Tuning an antibody Fv against an archaeal DUF552 domain-containing protein

The target is a DUF552 domain-containing protein from Archaea, or possibly one domain of it: MPSFLKRRLKPEGFGTPQPRKYIDLNEYDTGVDITATGPMVRVAEIYRYEDLRHLSDFVYNGDVLILDYTSIANDDLTLRRIISELKSIAKDVNGDVAGIGKNFLMVTPTGMKISRKKIRGTE

The starting design is an antibody Fv: VH: QVQLVQSGAEVKKPGASVKVSCKGSGYTFTDHFMHWVRQAPGQRLEWIGEIATYVGYRRYNQKFKGRVTLTVDISASTAYMELSSLRSEDTAVYYCAREVDIDSFRFIWGQGTLVTVSS VL: DVVMTQSPLSLPVTPGEPASISCRSSQSFVYRDYELRLNWYLQKPGQSPQLLIYGVSNRASGVPDRFSGSGSGTDFTLKISRVEAEDVGVYYCMQGFSFPLTFGQGTKVEIK

Folding the sequences together gives this model.
Amino acid sequence: MPSFLKRRLKPEGFGTPQPRKYIDLNEYDTGVDITATGPMVRVAEIYRYEDLRHLSDFVYNGDVLILDYTSIANDDLTLRRIISELKSIAKDVNGDVAGIGKNFLMVTPTGMKISRKKIRGTE
Amino acid sequence: QVQLVQSGAEVKKPGASVKVSCKGSGYTFTDHFMHWVRQAPGQRLEWIGEIATYVGYRRYNQKFKGRVTLTVDISASTAYMELSSLRSEDTAVYYCAREVDIDSFRFIWGQGTLVTVSS
Amino acid sequence: DVVMTQSPLSLPVTPGEPASISCRSSQSFVYRDYELRLNWYLQKPGQSPQLLIYGVSNRASGVPDRFSGSGSGTDFTLKISRVEAEDVGVYYCMQGFSFPLTFGQGTKVEIK
């Protein structure tokens, strides 16, 4: 039963739900130098539908994902599938998805919604 | 239970603009693409464009080249189609149509809005 | 744009008799995965269109068994095994393989 007893240390820190991931300390050579803590905002370029398989993991792991889809903005059916899949991912985690500029989509993780009401500056 | 209720008939002069509304009820408005289709008297159905109600994605039939604008008001569960620079050949019944599933193009249709363009 | 051509454009039928409507596309719809996006709509007099058949051959919810669809490539067919009075109206095929979405001219089915 050695694999069932995990060490208490989690190099990734609080608030990041990880899919059964651990860090092999032998791969770091210099000990544990973990700079990734807490949720991140990830900015990614998407080139094809299959990219979502890897990119969606960030949202499931509690990160915000910003997708630049400029390269496929004129690929009608692929873009429709990506938009629909992002909506499904957002529903799975009770997050949100919205357009935030030309050719950019934002997907938020559990506990974060995107306000559609624009807040105006006072100047 | 799903309903799409459109605004009433309109009479316009050439060169004017028209904005048709489509209020959705009985479903989650942001979960579905909304399409617009028109039918001139005695003519076939003609696709105008689509909008994803939850993002800024829009696609237009190029036949309407910059004359059509699709928008939504999520808080009112309402989609809009605006057609500018109206011509007599734009006289038609305008339908909103909700896509049931992505890429199936299975539509649930509104009741239609007659737009008449005459001098 | 993909052109959809229906035949016949007018189809008078006797109640209880079969009816068949042809729809031909200007481009071949090659199967890719499961995306056969050929739909049939019925527009009854004074009504909005309603879905009959989707994905070439699937009946929409509530559509009677007398309606069936078939076809592949460029040639598609809607059949009504026994026409009833409530089946009158204009039938449209629609393709969803390429934007813009395009419809056939319509086939007006009416009782003799």
């Amino acid at each position: 039963m050695p694999s069932f007893l995990k060490r208490r240390l989690k190099p990734e820190g609080f608030g990041t739900p990880q899919p059964r991931k651990y860090i092999d300390l032998n791969e770091y050579d210099t000990g544990v130098d973990i700079t990734a803590t807490g949720p991140m905002v990830r900015v990614a370029e998407i080139y094809r539908y299959e990219d979502l398989r890897h990119l969606s993991d960030f949202v499931y792991n509690g990160d915000v994902l910003i997708l630049d889809y400029t390269s496929i903005a004129n690929d009608d059916l692929t873009l429709r599938r990506i938009i629909s899949e992002l909506k499904s991912i957002a529903k799975d985690v009770n997050g949100d998805v919205a357009g935030i500029g030309k050719n950019f989509l934002m997907v938020t993780p559990t506990g974060m919604k995107i306000s559609r009401k624009k807040i105006r500056g006072t100047e | 239970q799903v309903q799409l209720v459109q605004s009433g008939a309109e009479v316009k002069k050439p060169g004017a603009s028209v904005k048709v509304s489509c209020k959705g009820s009985g479903y989650t408005f942001t979960d579905h693409f909304m399409h617009w289709v028109r039918q001139a008297p005695g003519q076939r159905l003609e696709w105008i464009g689509e909008i994803a109600t939850y993002v800024g994605y829009r696609r237009y039939n190029q036949k309407f080249k910059g004359r059509v604008t699709l928008t939504v008001d999520i808080s009112a569960s309402t989609a809009y189609m605006e057609l500018s620079s109206l011509r007599s050949e734009d006289t038609a019944v305008y339908y909103c149509a909700r896509e049931v599933d992505i890429d199936s193009f299975r539509f649930i249709w509104g009741q239609g809005t007659l737009v008449t363009v005459s001098s | 744009d993909v052109v959809m051509t229906q035949s016949p454009l007018s189809l008078p039928v006797t109640p209880g008799e079969p009816a068949s409507i042809s729809c031909r596309s200007s481009q071949s719809f090659v199967y890719r995965d499961y995306e056969l996006r050929l739909n049939w709509y019925l527009q009854k007099p004074g009504q909005s269109p309603q879905l009959l058949i989707y994905g070439v051959s699937n009946r929409a919810s509530g559509v009677p068994d007398r309606f069936s669809g078939s076809g592949s490539g460029t040639d598609f067919t809607l059949k009504i095994s026994r026409v009833e009075a409530e089946d009158v109206g204009v039938y449209y095929c629609m393709q969803g393989f390429s934007f813009p979405l395009t419809f056939g001219q319509g086939t007006k089915v009416e009782i003799k």

Binder residues carry the prefix H: or L: for the heavy or light chain, and target residues have no prefix. Numbering runs sequentially along each chain, without an antibody scheme. Every structure and binding effect described here is predicted by computation, and none is measured.

The site centers on a helical stretch from Asp76 to Lys91, where the basic Arg80, Arg81, Lys87 and Lys91 mix with the nonpolar Leu77, Leu79 and Ile83. Nearby strands add Val97, Ala98 and Leu105. At the start, the heavy chain's three CDR loops make most of the contacts, while CDR-L3 rests near Asp76. Each round mutates the working design, the best so far, and is compared with it.

1. What happens when two aromatic residues are exchanged, H:F33W in CDR-H1 and H:Y57F in CDR-H2? Result: The pair is predicted to be beneficial, and both mutations enter the working design. H:Trp33 lies against Arg80 and Ile83, as the phenylalanine did. H:Phe57, lacking the hydroxyl, keeps Leu79 and Ile83 and trades Arg80 for Tyr69. Backbone hydrogen bonds form from H:Thr30 to Lys87 and from H:Val55 to Gly99, though some contacts go, including the H:Asp31 salt bridge to Lys91. A broader ring and a less polar one may suit this patch, but neither can be credited alone.

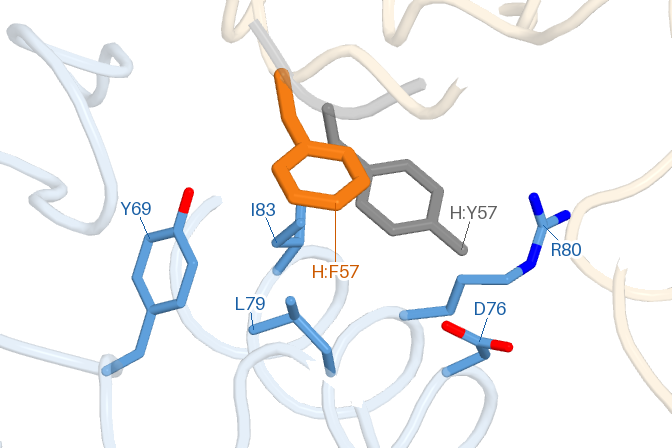
H:Y57F beside Tyr69, Leu79, Arg80 and Ile83, with the old side chain gray, the new one orange and target residues blue. The close-ups each come from a single predicted structure, whose polar contacts are dashed; the description keeps to bonds found in a majority of the models.

2. How does the design respond to two added hydroxyls, from H:V55T in CDR-H2 and L:F99Y in CDR-L3? Result: The calculation disfavors the pair, so it is dropped. H:Thr55 retains Val97 and the backbone bond with Gly99 but lets go of Ile83 and Ala98. L:Tyr99 stays against Asp76 and loses Arg80. Added polarity may disturb the packing at either position.

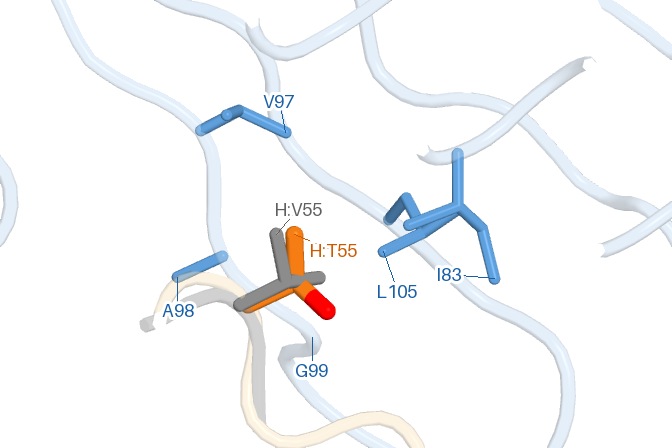
H:V55T with Ile83, Val97, Ala98, Gly99 and Leu105.

3. What follows from H:Y54F in CDR-H2 together with L:R32S in CDR-L1? Result: They are predicted to stabilize the complex and are carried forward. H:Phe54 gives up a hydrogen bond to Asp96 and packing against Val97 and Arg116, but keeps Lys87 and gains Ile83. Elsewhere, H:Asp31 recovers its bridge to Lys91 and H:Trp33 hydrogen-bonds to Serine 84, while H:Val55 loses Ile83 and Gly99. Neither L:Arg32 nor L:Ser32 contacts the target consistently, although shedding positive charge could help against a basic site. The two contributions cannot be separated.

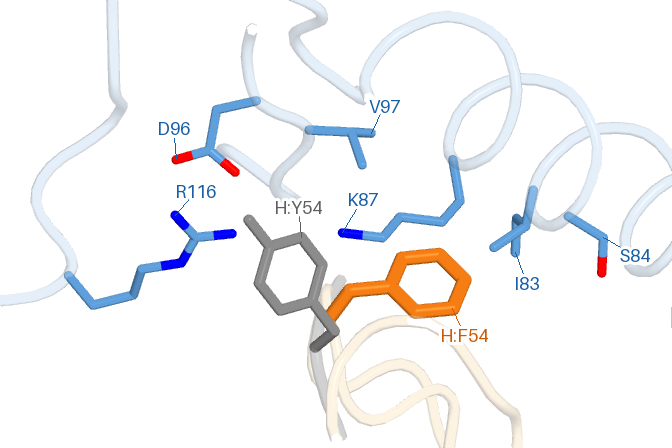
H:Y54F among Ile83, Lys87, Asp96, Val97 and Arg116.

4. What if H:A52L enlarges a CDR-H2 side chain while H:F105A shrinks one in CDR-H3? Result: The combination is predicted to be strongly deleterious and is discarded. Beforehand, H:Ala52 only grazes Ile83 and H:Phe105 leans on Arg80. The mutant cannot be placed reliably on the target, so crowding by leucine and loss of the ring beside Arg80 remain guesses.

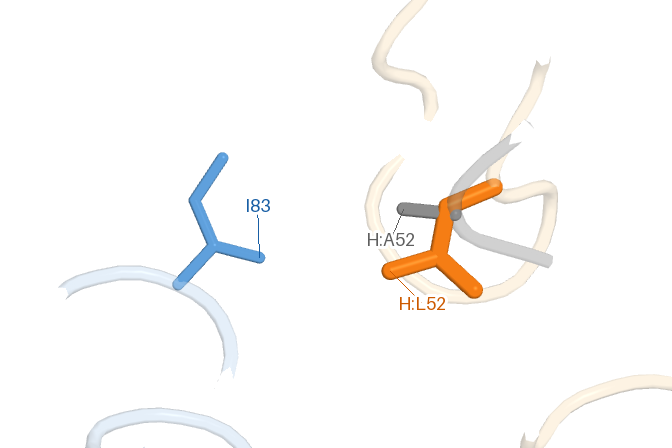
H:A52L and the target's Ile83.

5. Does replacing a CDR-L1 charge with a ring, L:R37Y, make a difference? Result: It is predicted to be neutral, and the working design keeps arginine. L:Tyr37 packs against Leu77, which L:Arg37 hardly reaches, yet the added contact brings no evident gain.

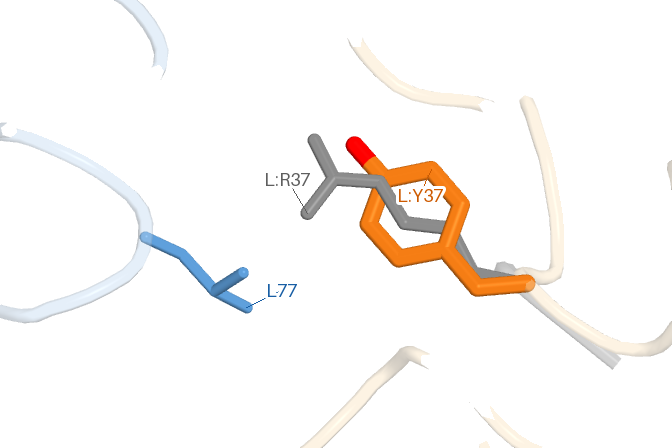
L:R37Y next to Leu77.

6. What does shortening an acidic side chain in CDR-H3, H:E99D, do? Result: This mutation is predicted to destabilize the complex and is not kept. Both acids form a salt bridge with Arg80, but aspartate, one methylene shorter, may do so with poorer geometry. L:Arg37 also ends up near Arg81, a possible source of repulsion.

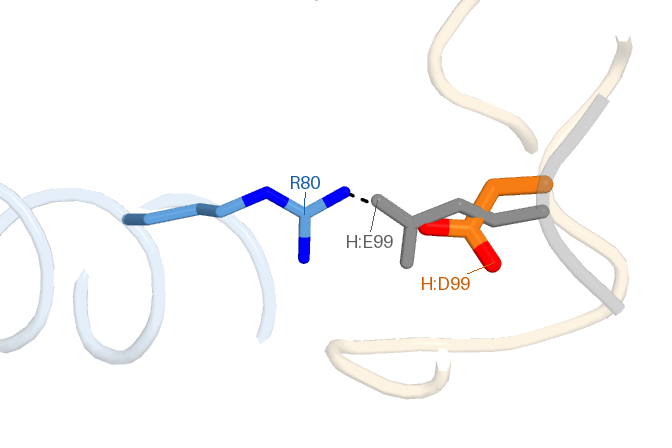
H:E99D with Arg80.

7. How do H:F105E in CDR-H3 and L:D33Y in CDR-L1 fare together? Result: They are strongly disfavored by the calculation, and the working design stands. H:Glu105 replaces the ring's packing against Arg80 with a salt bridge. L:Asp33 only brushes Arg81, and L:Tyr33 has no lasting contact. Packing between H:Asp31 and Lys91, and between L:Phe99 and Asp76, disappears. Arg80 already has acidic partners, so another may be worth less than an aromatic cover.

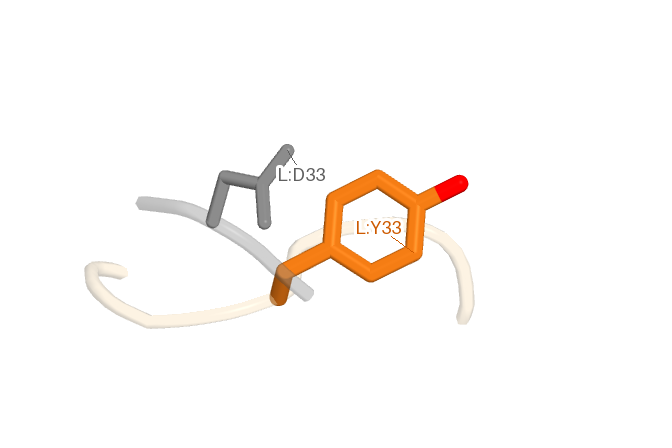
L:D33Y, with the old binder laid onto the new pose and no target residue near enough to draw.

8. What comes of removing two acids, through H:D103T in CDR-H3 and L:D33I? Result: A large destabilization is predicted, and neither mutation is retained. H:Asp103 bridges to both Arg80 and Arg81, whereas H:Thr103 holds no steady contact, and nor does L:Ile33. H:Ile102 gains a backbone hydrogen bond to Arg80. The lost salt bridges are the likelier cause, though the pairing leaves that unproven.

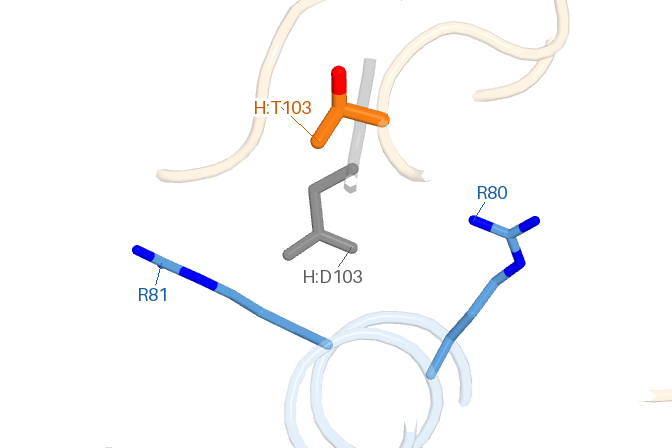
H:D103T with Arg80 and Arg81.

9. What does L:D33Y do on its own? Result: The prediction is neutral, so L:Asp33 stays. This time the tyrosine lies against Arg81, and neighboring L:Tyr34 packs against Leu77 and bonds to its backbone, without clear benefit. Because this mutation is tolerated alone, H:F105E probably accounts for the loss in round 7.

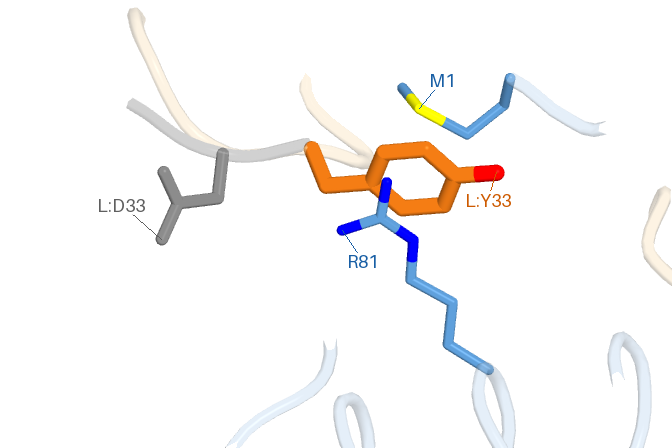
L:D33Y with Met1 and Arg81.

10. Does moving a side-chain branch, H:I102L in CDR-H3, matter? Result: The calculation favors it, and it joins the working design. H:Ile102 touches only Ser84, while H:Leu102 also reaches Lys87 and Ser88 and makes a backbone hydrogen bond to Ser84. L:Tyr34 gains Leu77, although L:Arg37 comes close to the like-charged Arg80. Since the two side chains are isomers, the gain probably reflects a better fit of shape along the helix.

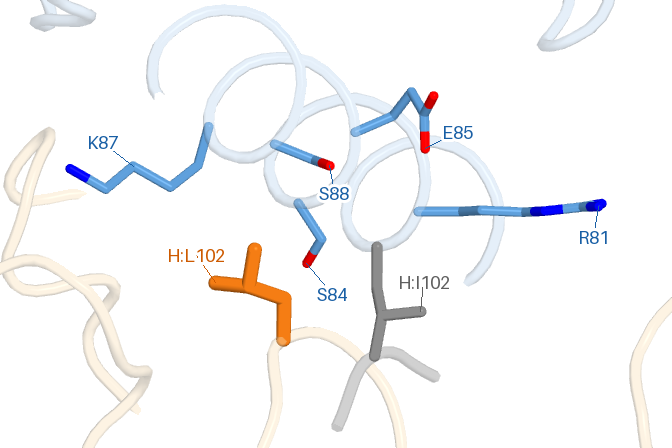
H:I102L alongside Arg81, Ser84, Glu85, Lys87 and Ser88.

11. What happens when H:V55T is paired with L:Y34W in CDR-L1? Result: The pair is predicted to be highly deleterious and is set aside. L:Tyr34 packs against Leu77 and Arg81 and hydrogen-bonds to both the side chain and backbone of Thr78; L:Trp34 keeps none of this. Hydrogen bonds from H:His35 to Arg80 and from H:Leu102 to Ser84 also go. H:Thr55 preserves valine's contacts and adds Ile83 and Gly99, so suspicion falls mainly on the tryptophan, though a hydroxyl in a nonpolar patch may cost something too.

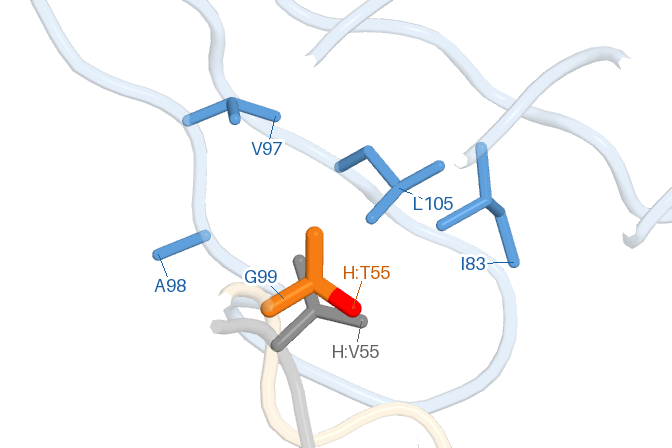
H:V55T amid Ile83, Val97, Ala98, Gly99 and Leu105.

12. How does a ring compare with an acid in CDR-H1, in H:D31Y? Result: The calculation strongly disfavors the ring, and aspartate remains. H:Asp31 forms salt bridges with Lys87 and Lys91, whereas H:Tyr31 only packs against Lys91. H:Thr30, H:Leu102 and L:Tyr34 each lose a hydrogen bond as well. The two lysines appear to need a negative partner.

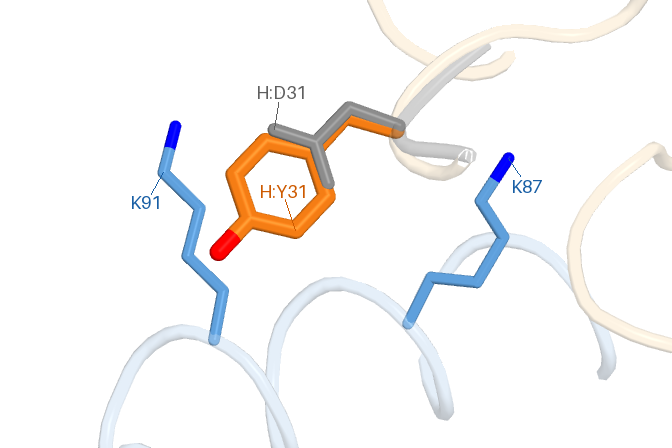
H:D31Y with Lys87 and Lys91.

13. What about H:D31W, combined with H:S104R in CDR-H3? Result: These are predicted to destabilize the complex greatly, and both are dropped. H:Trp31 touches Lys87, Lys91 and Val97 and makes a backbone bond to Lys87, but both salt bridges vanish, along with three hydrogen bonds elsewhere. H:Ser104 skims Arg80, while H:Arg104 finds no stable partner and adds positive charge near a basic helix. Either mutation may contribute, and the outcome fits round 12's suggestion that packing cannot replace the charge of H:Asp31.

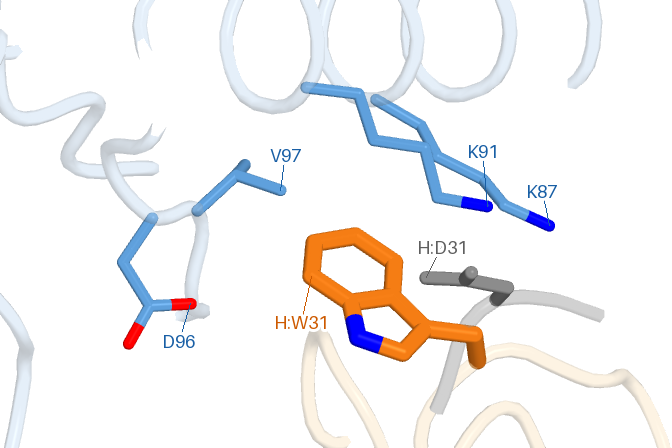
H:D31W with Lys87, Lys91, Asp96 and Val97.

14. What is the effect of a smaller side chain in CDR-H3, H:L102V? Result: Valine is predicted to be deleterious, so leucine stays. H:Val102 retains only the packing against Ser84, and L:Tyr34 loses its hold on Thr78 and Arg81. Valine and isoleucine both branch next to the backbone, which suggests that leucine's more distant branch is what reaches Lys87 and Ser88.

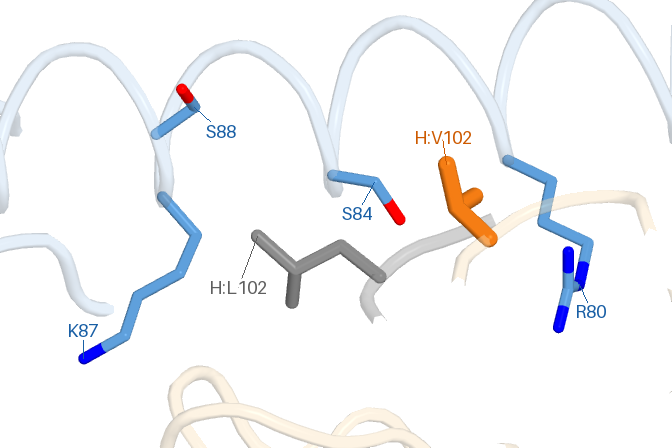
H:L102V with Arg80, Ser84, Lys87 and Ser88.

15. How does an amide fare in CDR-L3, in L:F99Q? Result: It is disfavored by the calculation and not adopted. L:Phe99 covers Asp76, Leu77 and Arg80, while L:Gln99 makes only glancing contact with Asp76 and Arg80. H:His35, H:Arg59 and H:Leu102 each lose a hydrogen bond to the target. A flexible polar chain seems a poor substitute for the flat ring.

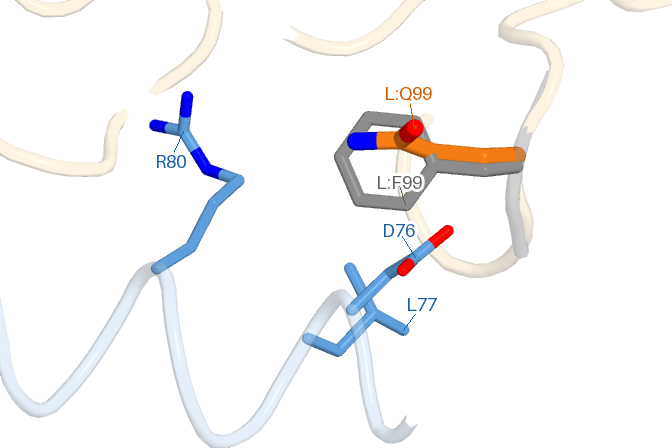
L:F99Q with Asp76, Leu77 and Arg80.

The best design overall is the working design from round 10, carrying H:F33W, H:Y54F, H:Y57F, H:I102L and L:R32S. The calculation favors it strongly over the start, with moderate confidence in the modelled interface.

Its sequence is: VH: QVQLVQSGAEVKKPGASVKVSCKGSGYTFTDHWMHWVRQAPGQRLEWIGEIATFVGFRRYNQKFKGRVTLTVDISASTAYMELSSLRSEDTAVYYCAREVDLDSFRFIWGQGTLVTVSS VL: DVVMTQSPLSLPVTPGEPASISCRSSQSFVYSDYELRLNWYLQKPGQSPQLLIYGVSNRASGVPDRFSGSGSGTDFTLKISRVEAEDVGVYYCMQGFSFPLTFGQGTKVEIK

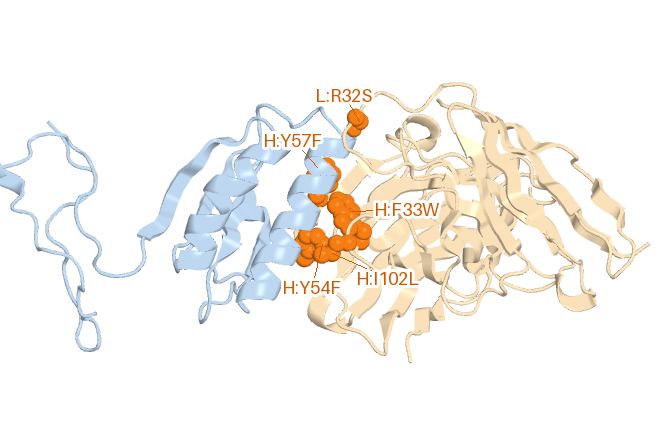
The whole final complex, with the target pale blue, the binder pale orange and side chains that differ from the start as orange spheres.

For this target, the predictions favor acids facing the basic helix: H:Asp31 for Lys87 and Lys91, and H:Glu50, H:Glu99 and H:Asp103 around Arg80. They also favor rings against Arg80, supplied by H:Trp33, H:Phe105 and L:Phe99. Nonpolar side chains complete the fit, with H:Phe54 and H:Phe57 at Ile83, H:Val55 on the strands, and H:Leu102 along Ser84, Lys87 and Ser88, while L:Tyr34 hydrogen-bonds to Thr78. Of the adopted mutations, only H:I102L has a predicted benefit shown in isolation.

The predictions argue against exchanging H:Asp31 for a ring, shortening H:Glu99, replacing H:Leu102 with valine or isoleucine, and making L:Phe99 polar. Less certainly, because the evidence comes from paired mutations, they favor keeping H:Ala52 and H:Ser104 small, H:Val55 nonpolar, H:Asp103 acidic, H:Phe105 aromatic and L:Tyr34 unchanged. Extra packing from L:D33Y or L:R37Y brings no predicted gain, so preserving charge pairing and matching the shape of the helix appear to matter more than simply adding contacts.